Target: protein-tyrosine-phosphatase from Puniceispirillum; the sequence may be one domain of it.

Target sequence: MSIDKPFWNRLDIASLDGADKTGNLGAVLLASCPGLRAHSTATDSDIKDDVERLAAAGADFVLSLIEADDRTRLGVTALDDMIAAVGLENASFPIRDHGVPPKEQTTELEQLLDGVEARIRNGKTIVIHCQAGLGRTGMIAGILLRRFGIDGETAIKTIRQIRLGSIETSAQEDFVKGWG

Starting binder, a 94-residue minibinder: SAEELIEEILEVKAELGVDSEELEELVDELFDMLEEYLKENDASKYRIEALREFREDFRDELPEIIVEIIEAFGGKLSPKELVAEIMAAYQAAQ

This is the structural model for those sequences.
Amino acid sequence: MSIDKPFWNRLDIASLDGADKTGNLGAVLLASCPGLRAHSTATDSDIKDDVERLAAAGADFVLSLIEADDRTRLGVTALDDMIAAVGLENASFPIRDHGVPPKEQTTELEQLLDGVEARIRNGKTIVIHCQAGLGRTGMIAGILLRRFGIDGETAIKTIRQIRLGSIETSAQEDFVKGWG
Amino acid sequence: SAEELIEEILEVKAELGVDSEELEELVDELFDMLEEYLKENDASKYRIEALREFREDFRDELPEIIVEIIEAFGGKLSPKELVAEIMAAYQAAQ
């Protein structure tokens, strides 16, 4: 695969029919985990390079969905430091691979998404990533689209058109459809 | 196992070439295994159908594409990683 290709796809909420377009809408980047390379764990140099590519693409904020065990396994324990070093903000909301947020975390997730939504309405570009950028990333992006007024079926379809293979499990589909 | 099948694919490619009937059969077996992997992991119908569509759309090129992906990973990738790379390749071709 070409190293020059973005490891993300761009979702412009402002371009979506039916979306609540209040504010000066920024964008969402649906991404795999920064620093990942074929057949190796990430190095600090790889993480730095990928975070700089996100910044150059206009990113302002990174939402990480990987768990602590994932960070160790993937070699990205320096990720938060590298994000901060290029001047980007970040937050973490760990979700089990192939899973959905537990019910007990609903309030925390709603509060996080309030902040993400406010940033988007203020012209900020938000990165959402997990490992591959498909399952957990697609699910959370789908919920975000729901908050902008797009129904669950349309949200799933839109995200799959932007990043093919997104929203990996039936449980993740149901989570997006049943949100709210 | 996925690990054993990937290793066999690389060996057959090295011995008989990417155009061999033997490699074509192993790649077909790999796709059968990937479908079962998705079913066992509660994959949505959408994901299973997308894999099948890729398999059909690129039938003549499958051995070359799959070998290229496997070689990029040094022969060490999980079914999850392989499916993700296939989805990325399919997206790029659209």

Every structure and every effect described here was computed from predicted complexes and judged at the binding interface; none was measured.

## Variant 1: Q91->T

The first baseline was the starting design. Q91 sits on the binder's helix 4, where its side chain hydrogen-bonded to the backbone of the target's L164 and lay against that residue. The mutation put a shorter, branched polar side chain in its place.

The change was predicted to be strongly damaging, and the baseline was kept. The modelled complex no longer held a reliable arrangement, so no contacts can be described for T91. A likely reason is length: threonine is shorter than glutamine and lacks its amide group, so it was poorly suited to replace the bond to L164.

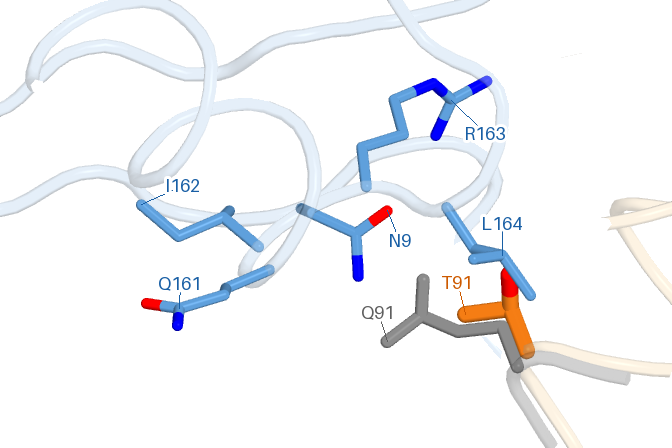
Close-up of Q91->T near target residues I162, R163 and L164, with the old side chain in gray, the new one in orange and the target's residues in blue. In every panel, a dashed line is a polar contact in that particular model; some don't hold up in repeat predictions, and the text doesn't count them.

## Variant 2: Y46->K/E81->D

Two mutations were made together. Y46, on helix 3, lay against R160 and G165 of the target, and its side chain hydrogen-bonded to the backbone of G165. E81, on helix 4, made only slight contact with the target's Q131; aspartate keeps its negative charge on a shorter side chain.

The pair scored far below the baseline, which therefore stayed in place. No dependable pose was predicted, leaving the new contacts unknown. Lysine removes an aromatic ring and brings a positive charge towards the target's R160, which probably suits that spot poorly. Because the mutations were never separated, however, the loss cannot be assigned to either one.

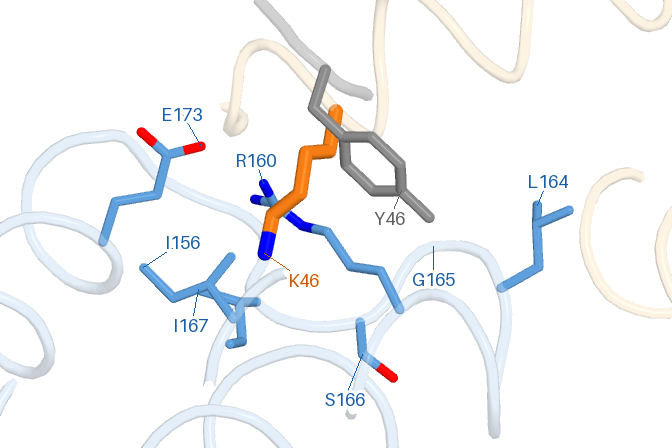
Close-up of Y46->K, laid onto the baseline's pose, with target residues R160, L164 and G165.

## Variant 3: M87->K

M87 is on helix 4, facing the target loop that contains L164 and G165. Its flexible, nonpolar side chain rested on both residues. The mutation kept a long side chain but gave it a positively charged end.

Predicted affinity decreased sharply, and M87 was retained. Here too the model gave no trustworthy placement of the binder, so the surroundings of K87 could not be read. The probable problem is polarity: a charged group is a poor partner for the nonpolar side chain of L164.

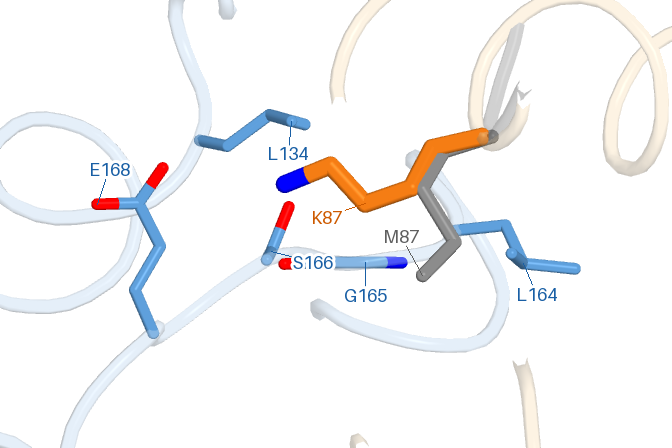
Close-up of M87->K, laid onto the baseline's pose, with target residues L164 and G165.

## Variant 4: A72->H/G74->S

This variant changed two neighbouring positions. A72, near the end of helix 3, made slight contact with A38 and H39 in a target loop. G74, in the binder loop that follows, came close only to H39. Both mutations added polar side chains, the larger one at position 72.

The pair was predicted to be tolerated, scoring about level with the baseline, and was not carried forward. H72 now lay more fully against the target's A38, while S74 still only grazed H39. Elsewhere, the side chain of Q91 gained a hydrogen bond to the backbone of the target's I162 and a contact with R163. The contacts do not explain why these additions brought no predicted gain.

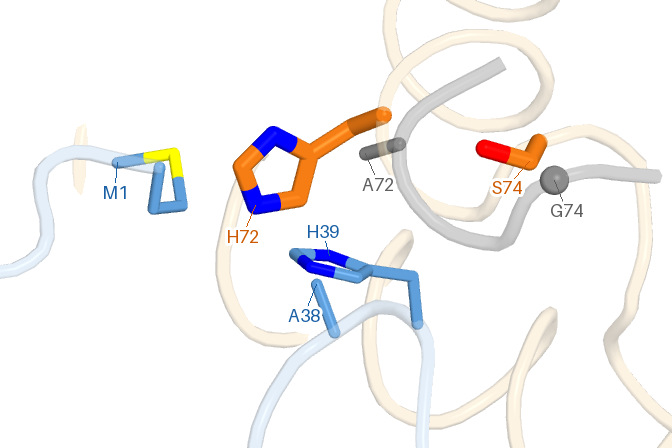
Close-up of A72->H/G74->S beside target residues A38 and H39.

## Variant 5: E85->Y

E85 lies on helix 4 and had no lasting contact with the target in the baseline. The mutation exchanged a negatively charged side chain for a large aromatic one.

Predicted binding was greatly reduced, and E85 stayed. The modelled complex lost its well-defined arrangement, so it is not known what Y85 would touch. Since E85 made no steady contact to begin with, the interface offers no clear explanation for so large an effect.

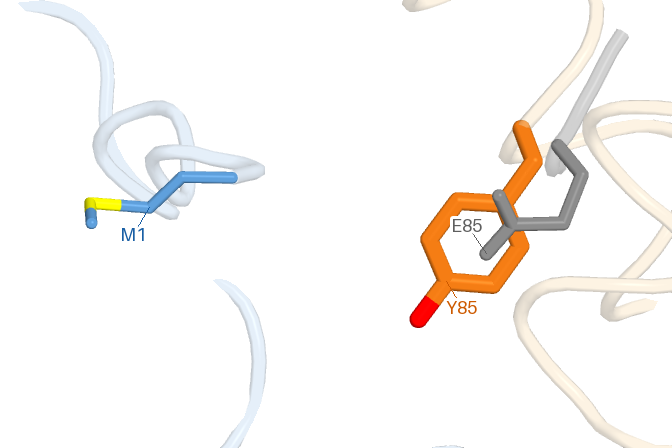
Close-up of E85->Y, with target residue M1 drawn.

## Variant 6: A43->I

A43 belongs to the binder loop leading into helix 3. Its small side chain made light contact with E168, T169 and S170, consecutive residues in a target loop. Isoleucine is also nonpolar, but it is much larger and branched.

The mutation was predicted to be severely damaging, and the baseline did not change. No convincing pose emerged from which to read contacts for I43. Size is the likeliest cause, as the loop already ran close to the target and may have had little room for a bulky group.

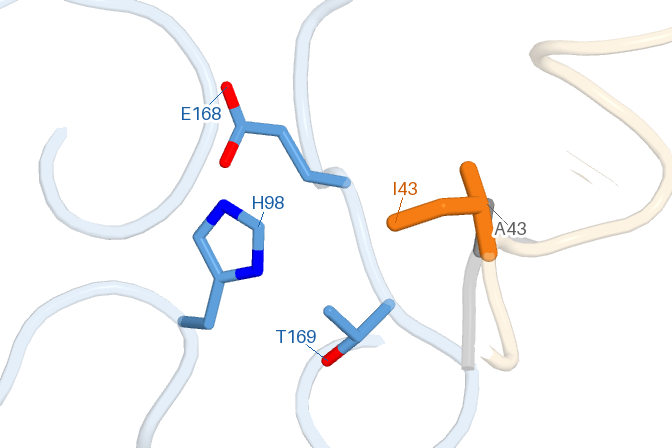
Close-up of A43->I near target residues H98, E168 and T169.

## Variant 7: A43->V

The same position was varied again on the same baseline, with A43 still lightly touching the target's E168, T169 and S170. Valine is smaller than isoleucine but remains branched and bulkier than alanine.

This variant also scored far below the baseline, so A43 was kept. Again the binder could not be placed with confidence, and V43 has no contacts to report. The result agrees with the inference drawn from isoleucine: even a moderate increase in bulk appears unwelcome here.

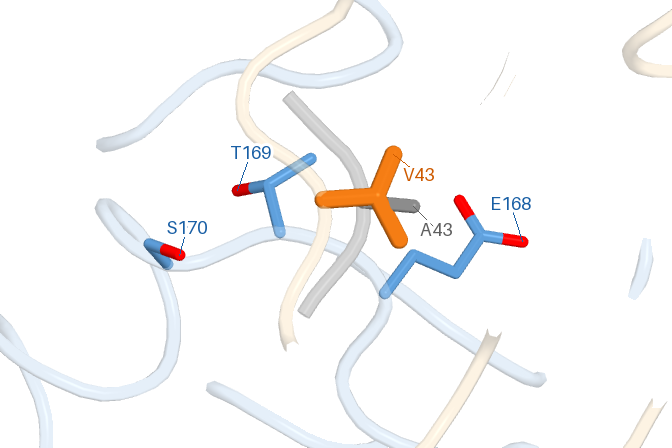
Close-up of A43->V near target residues E168, T169 and S170.

## Variant 8: K80->H

K80, on helix 4, formed a salt bridge with the target's D97 but also sat close to R136, which carries the same positive charge. Histidine is shorter, aromatic and usually less charged than lysine.

The mutation was predicted to be advantageous, and K80->H was carried into the baseline. H80 lay against H98 of the target. In addition, the side chain of S44 gained a hydrogen bond to the backbone of E168, and that of Q91 gained one to the backbone of I162. Easing the repulsion from R136 may have outweighed the loss of the salt bridge.

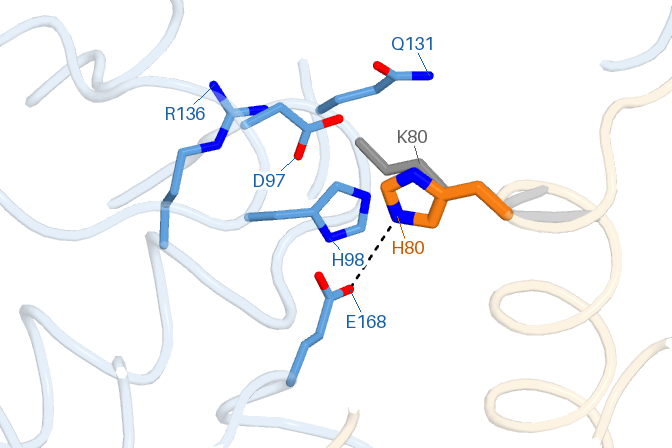
Close-up of K80->H with target residues D97, H98 and R136.

## Variant 9: F73->H

With H80 now in the baseline, attention moved to F73, at the end of helix 3. Its aromatic ring rested on the target's A38. Histidine is also aromatic, though smaller and more polar.

A predicted loss followed, plain but not drastic, and F73 remained. H73 occupied much the same place, still against A38. Since the listed contact was unchanged, it does not account for the lower score.

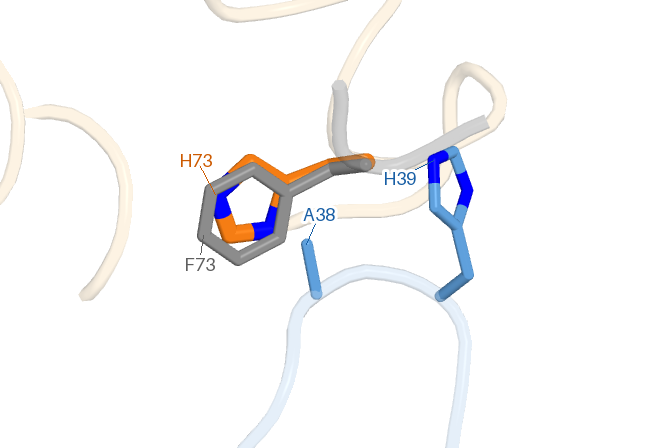
Close-up of F73->H beside target residues A38 and H39.

## Variant 10: M87->F

Position 87 on helix 4 was revisited. In the baseline, M87 still covered L164 and G165 of the target. This time the replacement was nonpolar, with an aromatic ring in place of methionine's flexible chain.

Predicted affinity increased, and M87->F joined K80->H in the baseline. F87 touched the same two target residues, although R47 of the binder lost its contact with G165. A broad nonpolar ring probably suits this patch, in keeping with the poor result for lysine at the same position.

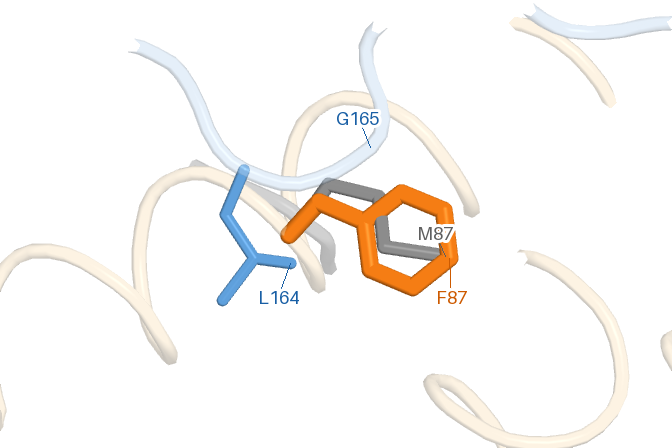
Close-up of M87->F against target residues L164 and G165.

## Variant 11: E85->Q

E85, on helix 4, now made slight contact with the target's M1. Glutamine is nearly the same size and still polar, but it has no negative charge.

The variant scored below the baseline, a plain predicted loss, and E85 was kept. Q85 made the same slight contact with M1. Both replacements tried here removed the negative charge, which may therefore matter, but the contacts show no target partner for it.

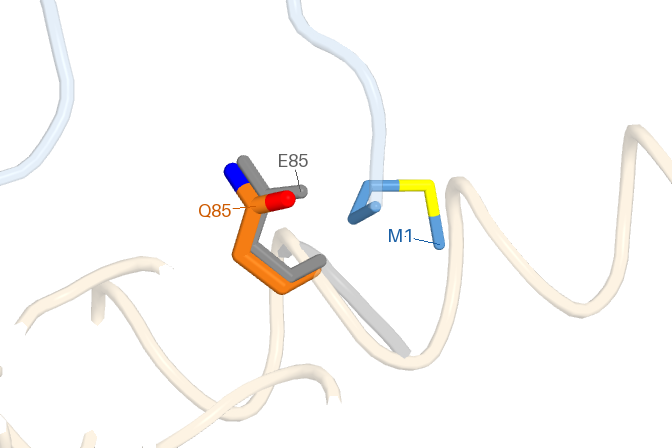
Close-up of E85->Q near target residue M1.

## Variant 12: F73->H

The mutation from variant 9 was repeated, now with F87 present in the baseline. F73 again lay against the target's A38 from the end of helix 3.

This time predicted binding was essentially unchanged, and F73 stayed for the moment. H73 once more rested on A38. The effect of histidine therefore seems to depend on the rest of the binder, although the contact at this position does not show how.

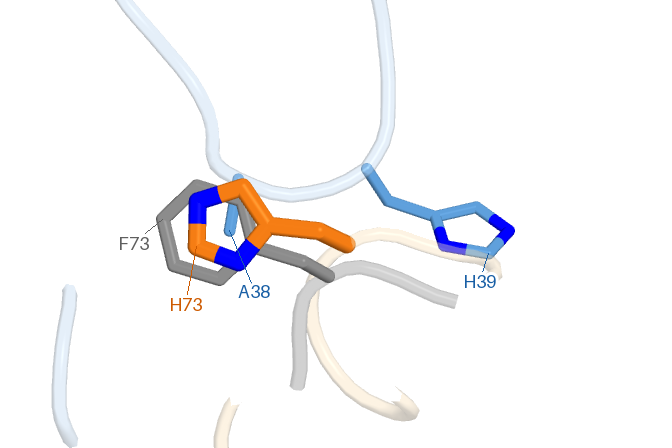
Close-up of F73->H, made on the baseline containing F87, beside target residues A38 and H39.

## Variant 13: D42->G

D42 is in the binder loop before helix 3. It lay against the target's T169, while its backbone hydrogen-bonded to the backbone of S170. Glycine can keep the backbone bond but has no side chain.

The mutation was predicted to be highly damaging, and D42 was retained. G42 did preserve the backbone bond to S170, but the contact with T169 was gone. This suggests that the aspartate side chain contributed something the backbone bond alone could not supply.

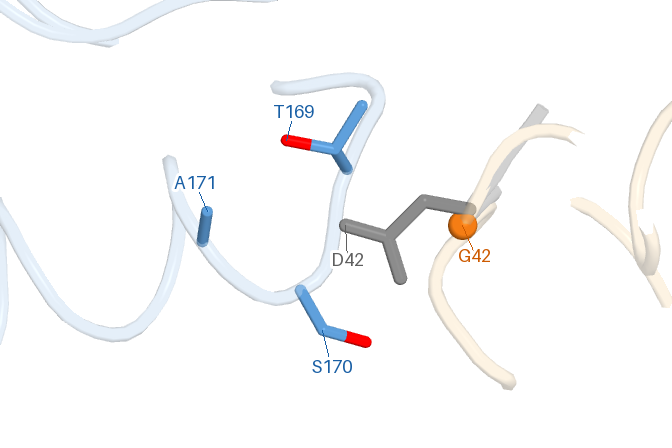
Close-up of D42->G with target residues T169, S170 and A171.

## Variant 14: A84->L

A84, on helix 4, came only lightly into contact with A132 and L134 of the target. Leucine offered a much larger nonpolar side chain at the same point.

Predicted affinity fell by a wide margin, leaving the baseline as it was. L84 did gain fuller contact with A132 and L134. Meanwhile, three hydrogen bonds disappeared elsewhere: the backbone-to-backbone bond between D42 and S170, the one from the backbone of A72 to H39, and the one from the side chain of Q91 to the backbone of I162. The added bulk may have disturbed the fit of the binder as a whole, costing more than the local contact returned.

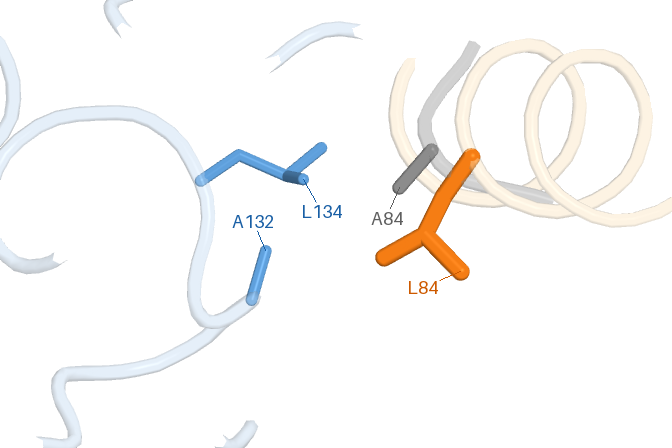
Close-up of A84->L against target residues A132 and L134.

## Variant 15: E71->R

E71, on helix 3, made only a glancing contact with the target's H39. Arginine reversed its charge and lengthened the side chain.

The change was predicted to be tolerated, with no clear gain or loss, and was not carried forward. R71 had no steady contact with the target. The position seems to lie at the margin of the interface, where even a reversal of charge had little predicted effect.

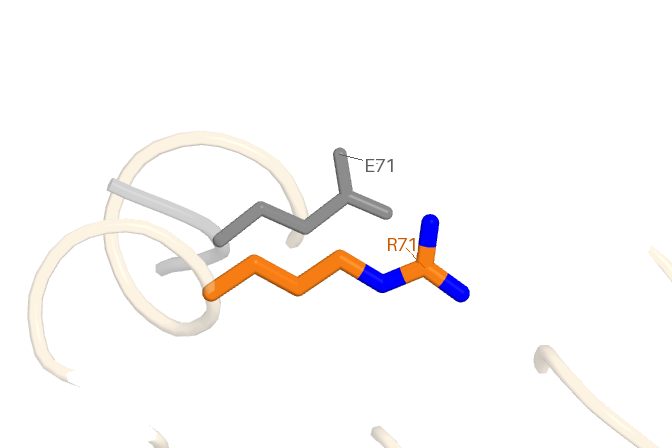
Close-up of E71->R, with no target residue close enough to be drawn.

## Variant 16: A50->L/F73->H

Two helix 3 positions changed together. A50 had no steady contact with the target, and leucine enlarged its nonpolar side chain. F73 lay against A38, as before, and was again replaced by histidine.

The pair was predicted to be advantageous, and both mutations were carried forward. L50 now reached L164, and H73 kept the contact with A38. In exchange, S44 lost a hydrogen bond to R160, and F87 lost its contact with L164. On this same baseline F73->H alone had been neutral, so it does not account for the gain by itself. The new nonpolar contact from L50 is a plausible source, but A50->L was never tested alone.

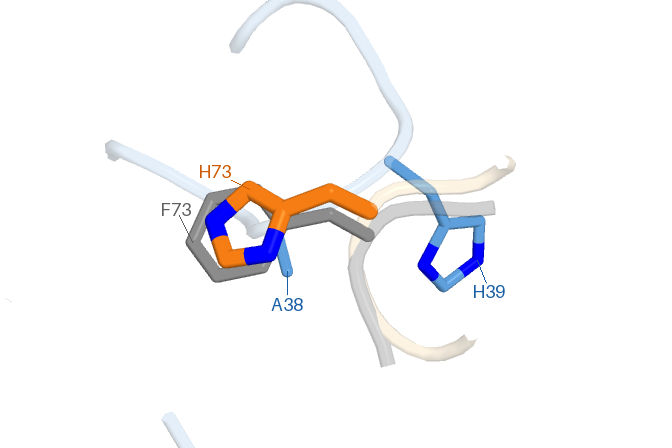
Close-up of F73->H from the A50->L/F73->H variant, beside target residues A38 and H39.

## Variant 17: R47->S

R47, on helix 3, was engaged in several ways: its side chain hydrogen-bonded to the backbone of G165, and it touched and formed a salt bridge with the target's E168. Serine is small, polar and uncharged.

The variant scored above the baseline, and R47->S was carried forward. The side chain of S47 hydrogen-bonded to the backbone of E168. Y37 gained a hydrogen bond to H98, while D42 gained contact with S170 and a side-chain hydrogen bond to the backbone of A171. Perhaps the smaller residue allowed a closer fit nearby, enough to offset the lost salt bridge.

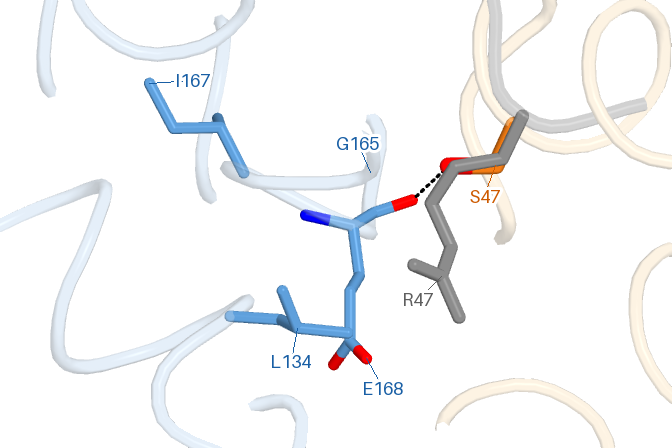
Close-up of R47->S with target residues G165 and E168.

## The best design and what the target favors

The best design overall was the last variant, which carries K80->H, M87->F, A50->L, F73->H and R47->S. It was predicted to be far better than the starting binder.

Best binder sequence: SAEELIEEILEVKAELGVDSEELEELVDELFDMLEEYLKENDASKYSIELLREFREDFRDELPEIIVEIIEAHGGKLSPHELVAEIFAAYQAAQ

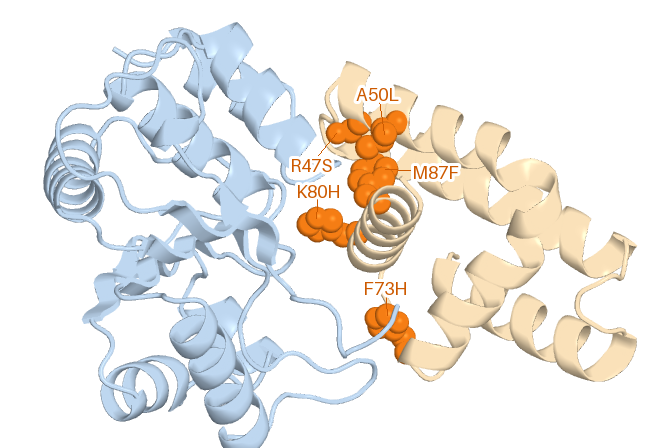
The whole complex, with the target in pale blue, the binder in pale orange and the side chains that differ from the starting design shown as orange spheres.

The predictions favor a binder that covers the target's L164 and G165 with nonpolar surface while hydrogen-bonding to the exposed backbone around them. Position 87 calls for a nonpolar side chain: phenylalanine was preferred to methionine, and lysine fared very badly. Leucine at position 50 probably adds to this surface, though its support comes only from a paired change. Glutamine at position 91 is worth keeping, since it reaches the backbone of I162 and L164 and the shorter threonine did poorly. Y46 also appears valuable for its contacts with R160 and G165, but its replacement was tested only alongside a second mutation.

The binder loop at positions 42 to 44 runs along the target's E168 to A171. Here the predictions favor aspartate at 42 and a small residue at 43, where both valine and isoleucine were strongly disfavored. S44, which was never varied, hydrogen-bonds to E168.

At positions 47 and 80, a salt bridge was not the best answer. Small, polar serine was preferred to arginine at 47, and histidine to lysine at 80, where the target presents D97 and H98 but also the positively charged R136.

Bulk is best added sparingly. Leucine at 84 gained local contact yet was predicted to be very harmful, so alanine is the safer choice. Glutamate is favored at 85 over both tyrosine and glutamine, for reasons the contacts leave open. Towards A38 and H39 the demands look looser: the changes at 71, and at 72 and 74 together, made little difference, while histidine at 73 ranged from unfavorable to neutral alone and was part of a favorable pair.